A phenylalanine in a loop of the target, a KTSC domain-containing protein from Marinobacter, lay against two helices of the starting design, a 77-residue minibinder. Around it, the site offered nonpolar side chains, accessible backbone groups and several charged residues. Every structure and every effect on binding described here was predicted by computation, and none was measured.

Target sequence: MKEHEIRARREENRVDSVKIVRSPSNAHEWVILFKDIEGKTFFLISDDDHVCSYPNLDATVEALDALGFARAEVLF

Starting binder sequence: MSGEIVSPEAVERIAAEAMSRISRAPSAEDAQEVLNEVIEENAGKEFEFDDEDDDEAGFAALILAYYLEYQRKREAS

Structure prediction before any mutation:
Amino acid sequence: MKEHEIRARREENRVDSVKIVRSPSNAHEWVILFKDIEGKTFFLISDDDHVCSYPNLDATVEALDALGFARAEVLF
Amino acid sequence: MSGEIVSPEAVERIAAEAMSRISRAPSAEDAQEVLNEVIEENAGKEFEFDDEDDDEAGFAALILAYYLEYQRKREAS
């Protein structure tokens, strides 16, 4: 899901949960998983049609803050 | 009802097959649909690196990790 779509869903209160998970294959790679109120899982997709990942928690949290999210769960 | 226990080796095979399906998707949006299908297909299974009620999130992260590595390799070549 693209950034503008995630922002729109957040503003409409259609995002049920946000989870930050570490890549099991790379300890320096983090991804954000969104779940909507219907239970579907989404990941963040760049305008270049790439799945976004981050090198550390700081970058991941900054991305979520830029999208306007107030909280997330971190799964280790 | 009893859940099937999935070994770490079986999880890697399921993830590799899922990654193959996801990597063939014509778009990231279609890849997202395949991810949800894989999660549904494996619903009710118990994974050995079980993180409570977040087995779906852990499984999704594993599949995405393989896809991210594949995505980088495609772009580097």

Each design was made from, and compared with, the best one so far, called the template. Mutations always refer to the binder.

## Design 1: L68R

L68R put a charged side chain in helix 3, where leucine had rested against target E29, V51 and S53. Predicted affinity fell, and the variant could not be placed reliably on the target. Although arginine might have paired with target E29, losing the nonpolar fit against V51 probably mattered more.

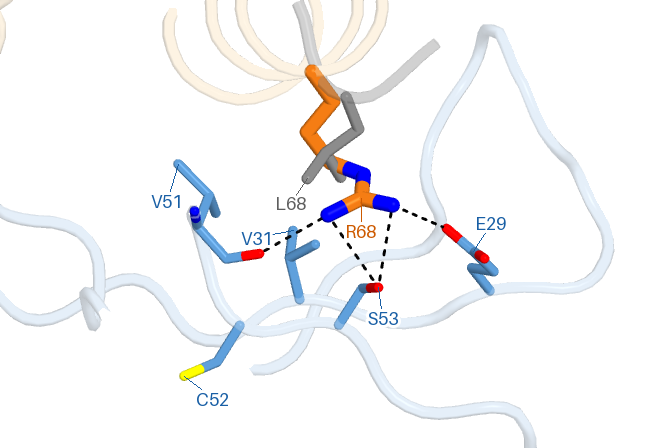
L68R near target E29, V51 and S53, with the old side chain in gray, the new one in orange and target residues in blue. Here and below, any dashes link polar atoms that lie close in one sampled model; the description keeps to bonds found in a majority of the models.

## Design 2: L64I

L64I exchanged a helix 3 leucine, which touched target F43, for its isomer. The mutation was predicted to be harmless, but was not adopted. Isoleucine kept that contact and also reached target V31 and L33, suggesting that either shape suited this hydrophobic patch.

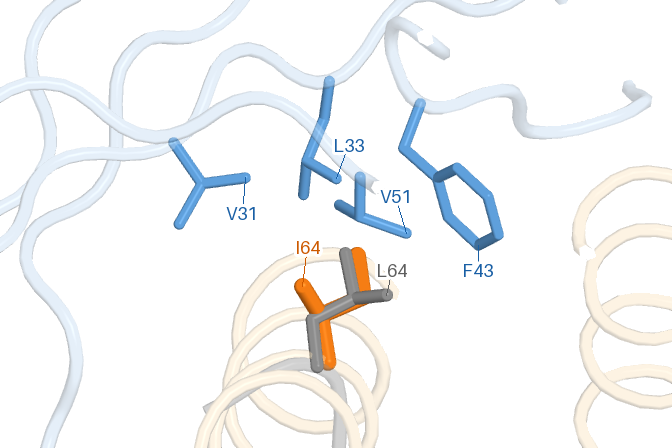
L64I among target V31, L33, F43 and V51.

## Design 3: Q32N and R72F

Q32N shortened a helix 2 glutamine that hydrogen-bonded to the target backbone at M1 and F43 and lay against F42 and F43. R72F replaced the helix 3 arginine paired with target E29. This design was a poorer predicted binder, with an uncertain binding mode. Asparagine may have fallen short of the backbone, and phenylalanine cannot form a salt bridge, so either could have been responsible.

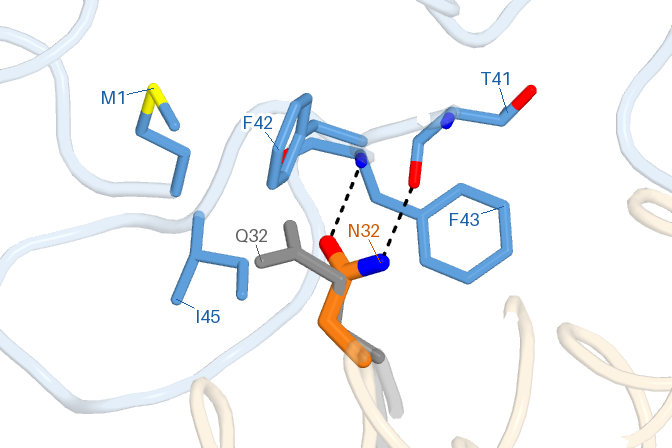
Q32N beside target M1, F42 and F43.

## Design 4: E75D

Near the end of helix 3, E75D trimmed a glutamate that both leaned on target H50 and hydrogen-bonded to it. Predicted affinity rose, and this design became the template. Aspartate kept the hydrogen bond without the packing, perhaps because a shorter, less flexible side chain could hold the histidine at a smaller entropic cost.

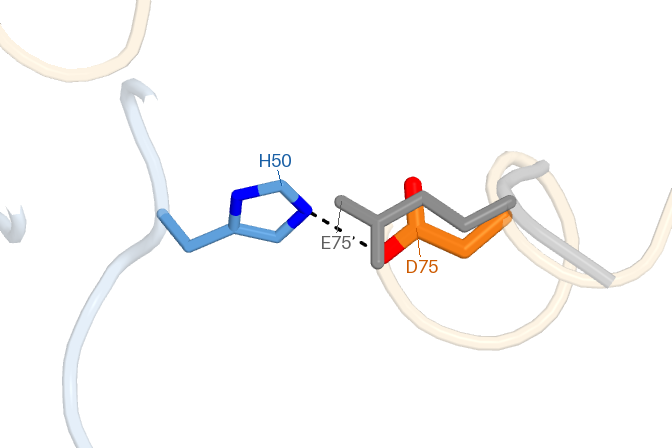
E75D next to target H50.

## Design 5: A28V, E29K and D54E

In helix 2, A28V enlarged an alanine that touched target I45 and D49 and made a backbone hydrogen bond to D49, while E29K reversed a charge lying against target I45 and near E5. D54E lengthened a loop residue that formed a salt bridge with target K19, touched L75 and lay near E73. The predicted effect was strongly negative, and no reliable complex emerged. Valine may have crowded the close backbone approach, though its effect was not isolated.

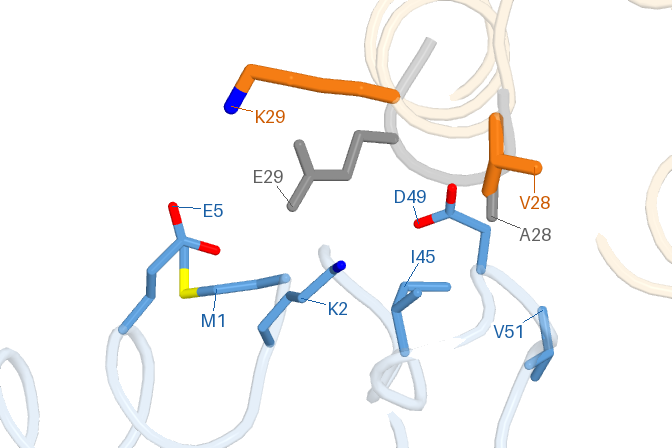
A28V and E29K with target K2, E5, I45 and D49.

## Design 6: E29K, L35T and L62D

E29K, beside target I45 and E5, was next combined with L35T in helix 2 and L62D in helix 3. The two leucines had covered target F43 and P24, respectively. Predicted affinity fell sharply, leaving no trustworthy model of the contacts. Placing polar groups against two nonpolar rings was a plausible cause, although the lysine could also have contributed.

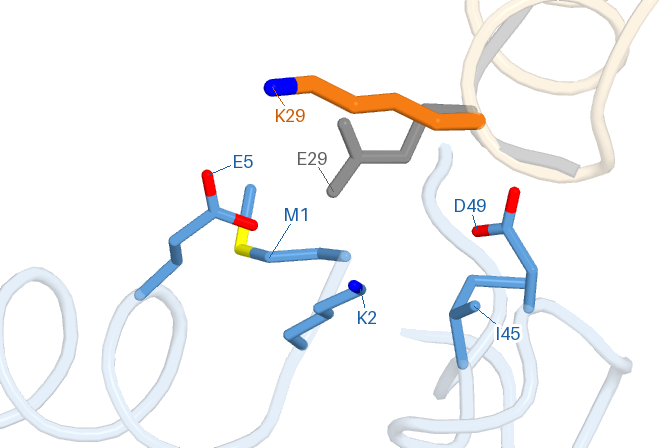
E29K near target K2, E5 and I45.

## Design 7: E29R and N36H

E29R placed a different positive residue near target E5 and I45. N36H, also in helix 2, replaced an asparagine that touched target K40 and T41 and hydrogen-bonded to the T41 backbone. Together they were expected to reduce affinity greatly, and the binder's position became uncertain. Histidine may have missed the backbone bond, but a positive residue at binder position 29, shared with the previous two designs, was also suspect.

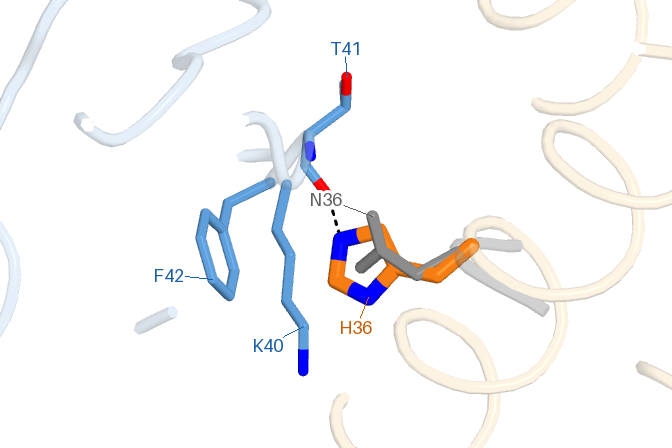
N36H beside target K40, T41 and F42.

## Design 8: A60L

A60L added bulk to a helix 3 alanine that only grazed target L33. The result was a far poorer predicted binder, for which no dependable arrangement was found. The light contact apparently did not signal an empty pocket, and leucine probably held the helix away from the target strand.

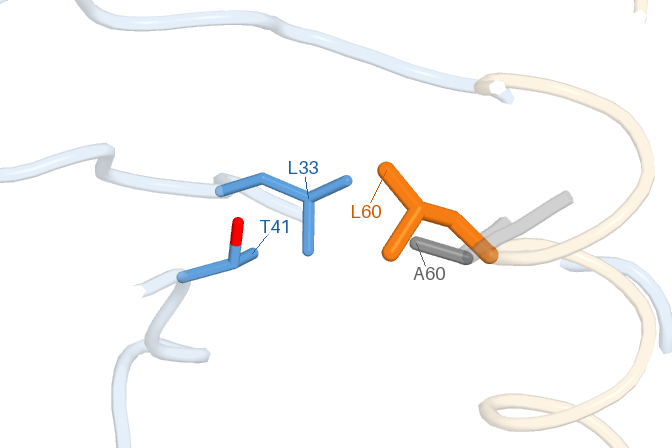
A60L with target L33 and T41.

## Design 9: A65S

A65S added a hydroxyl to the helix 3 alanine resting on target P24. Predicted affinity was essentially unchanged, and the template stayed. Serine brushed target S23, P24 and S25; elsewhere, binder Q71 gained packing against target V51 and binder D54 lost packing against target K19. Serine was probably small enough to fit beside this partly polar loop.

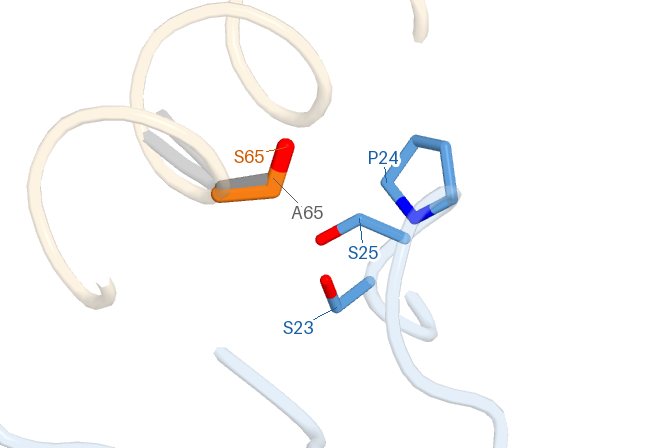
A65S alongside target S23, P24 and S25.

## Design 10: P26R and A61V

P26R replaced a loop proline in faint contact with target D49, and A61V enlarged a helix 3 alanine lying on target V21. The pair was predicted to be harmful. Both new residues kept those contacts and binder L35 reached target T41, but binder L62 left target P24, and binder L68 left target E29 and S53. Valine may have lifted helix 3, or losing proline may have loosened the loop.

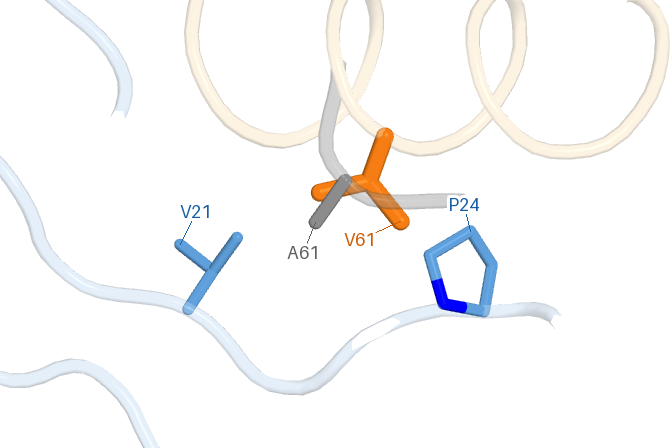
A61V near target V21 and P24.

## Design 11: D75Q

D75Q substituted a longer, neutral amide for the helix 3 aspartate hydrogen-bonded to target H50. The predicted effect was negative. Glutamine kept the bond and lay against the histidine, and binder E33 gained a salt bridge with target K40, so the contacts did not explain the decline. Taken with design 4, it suggested a preference for a short acid here.

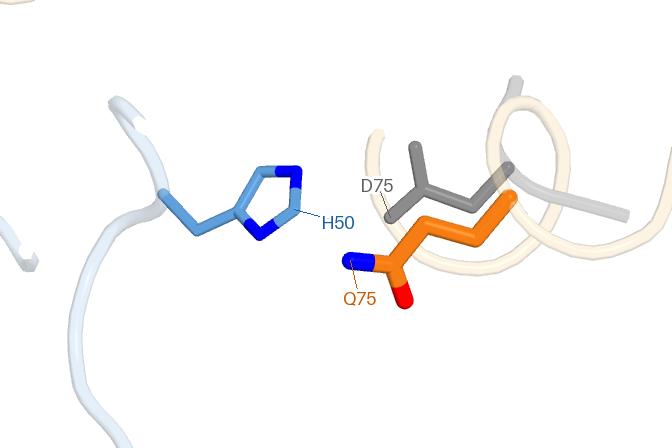
D75Q next to target H50.

## Design 12: V11A, Q32E and L35F

V11A altered a helix 1 residue with no persistent target contact. In helix 2, Q32E put a charge on the residue engaging target M1, F42 and F43, and L35F enlarged the leucine on target F43. This was a better predicted binder, and all three mutations entered the template.

Glutamate preserved the glutamine's backbone bonds and packing, while phenylalanine covered target T41 as well as F43. Binder E29 gained contact with target K2, and binder L68 lost contact with target E29. Broader aromatic packing was a plausible source of the gain, but no mutation was tested alone.

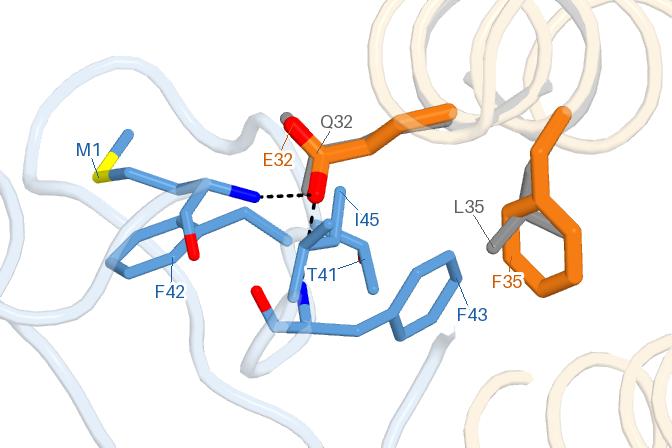
Q32E and L35F with target M1, T41, F42 and F43.

## Design 13: S27T and E29D

S27T changed a loop serine that skimmed target D49, and E29D shortened the helix 2 glutamate lying against target K2 and I45, near E5. The predicted effect was neutral, and neither was kept. Threonine made the same faint contact. Aspartate traded its packing for a salt bridge with target K2, but sat near both E5 and D49 of the target, so gains and losses may have cancelled.

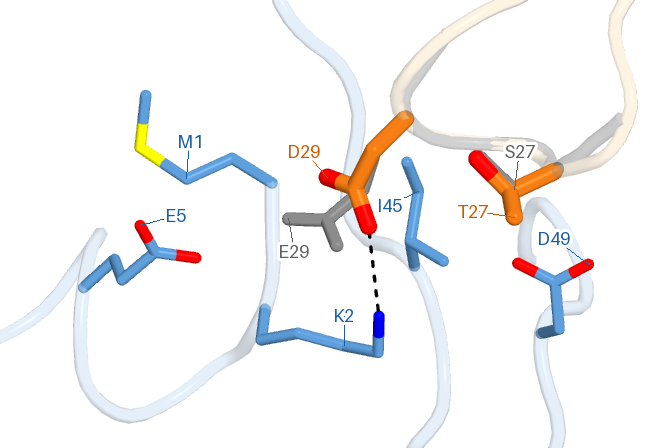
E29D and S27T near target K2, E5, I45 and D49.

## Design 14: E48F and A65S

E48F, at a loop position without lasting target contact, accompanied a repeat of A65S, whose alanine lay on target P24. Predicted affinity fell. Phenylalanine found no steady partner, serine touched target S23 and P24, and binder A61 also reached P24, none of which explained the loss. Since A65S had been tolerated in an earlier template, E48F may have disturbed the binder itself.

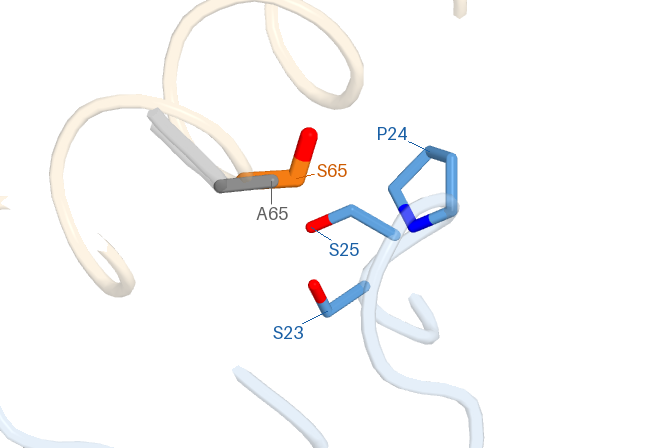
A65S beside target S23, P24 and S25.

## Design 15: E32D, E56Y and L64F

E32D shortened the helix 2 residue bonded to the target backbone at M1 and F43. In helix 3, E56Y removed the acid paired with target K35, and L64F enlarged a leucine against target V31 and F43. The combination was predicted to be very harmful and gave no credible complex. Reduced reach, a lost salt bridge and crowding of the hydrophobic patch were all possible causes.

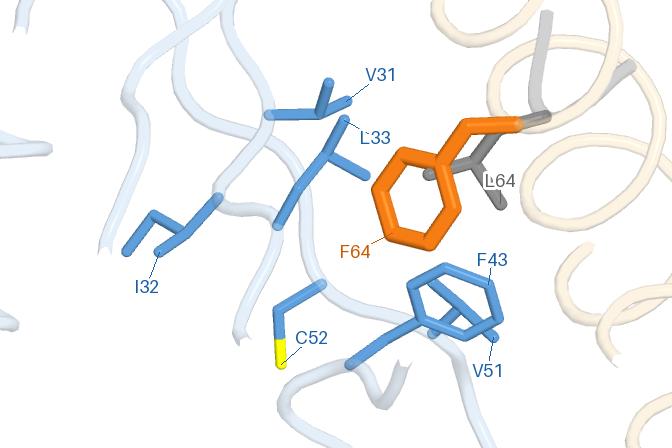
L64F, with the variant laid onto the earlier design's pose, among target V31, L33, F43 and V51.

## Design 16: I22M and D53G

I22M in helix 1 and D53G in a loop changed two residues that had no consistent contact with the target. They were expected to enhance affinity, and both were carried forward. Methionine reached target F43, whereas glycine made no steady contact. Binder Q71 gained packing against target V51, and binder D75 lost packing against target H50. The longer, flexible methionine may have helped bury F43, though a contribution from the more pliable loop could not be excluded.

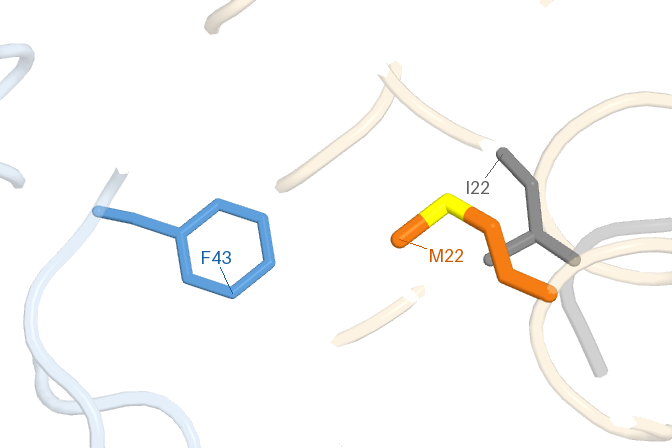
I22M with target F43.

## Design 17: S23A

S23A removed a hydroxyl from a helix 1 residue with no regular target partner. Predicted affinity held about level, and the template was retained. Alanine likewise stayed clear of the target. Contacts along helix 3 were reshuffled, with binder R72 gaining a hydrogen bond to target S53 and binder A60 leaving target L33, among other changes that apparently balanced out.

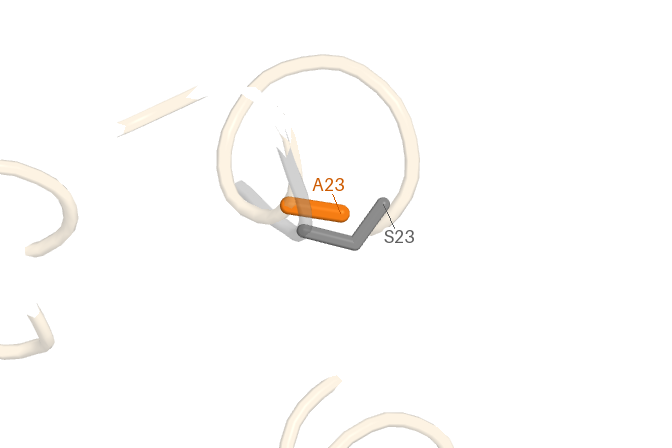
S23A, with no target residue close enough to be drawn.

## Design 18: E32R

E32R reversed the charge of the helix 2 glutamate that bonded to the target backbone at M1 and F43 and lay against F42 and F43. Predicted affinity fell steeply. Arginine touched target F43 and I45 and formed a salt bridge with D49, but both backbone bonds disappeared and the binder shifted. Binder M22 left target F43, and binder A28 lost its contact with target I45 and its bond to D49. The new ion pair probably could not repay the loss of this network.

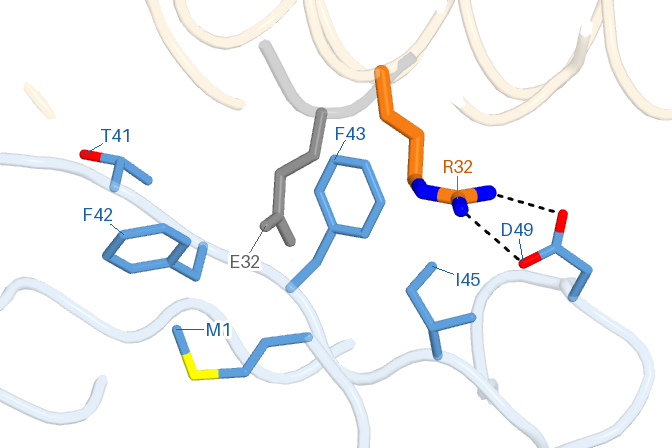
E32R among target M1, F42, F43, I45 and D49.

## The resulting interface

Design 16 was the best overall and a far better predicted binder than the starting design. It carried V11A, I22M, Q32E, L35F, D53G and E75D, and its interface was modelled with confidence.

Final binder sequence: MSGEIVSPEAAERIAAEAMSRMSRAPSAEDAEEVFNEVIEENAGKEFEFDDEGDDEAGFAALILAYYLEYQRKRDAS

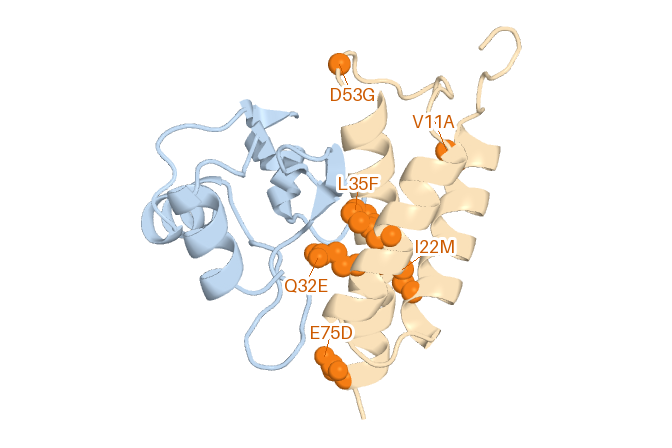
The whole final complex, with the target in pale blue, the binder in pale orange and side chains that differ from the start as orange spheres.

The predictions favored a hydrophobic enclosure of target F43, formed in the best design by methionine at binder position 22, phenylalanine at 35 and leucine at 64, where isoleucine was also tolerated. Beside it, they favored hydrogen bonds to the target backbone from glutamate or glutamine at binder position 32 and asparagine at 36. Small residues suited the close approaches at binder positions 28, 60, 61 and 65, while binder L62 covered target P24, and binder Y67, L68 and Q71 gathered around target V51. Binder D54, E56 and R72 complemented the charges of target K19, K35 and E29, respectively, and aspartate at binder position 75 was the preferred partner for target H50.

The clearest things to avoid, each predicted to be harmful alone, were leucine at binder position 60, arginine at 32 or 68, and glutamine at 75. Less directly, because they appeared only in combinations, the predictions disfavored shorter side chains at 32, valine at 28 or 61, positive charge at 29, histidine at 36, polar residues at 35 or 62, and aromatic residues at 64 or in place of the salt bridges at 56 and 72.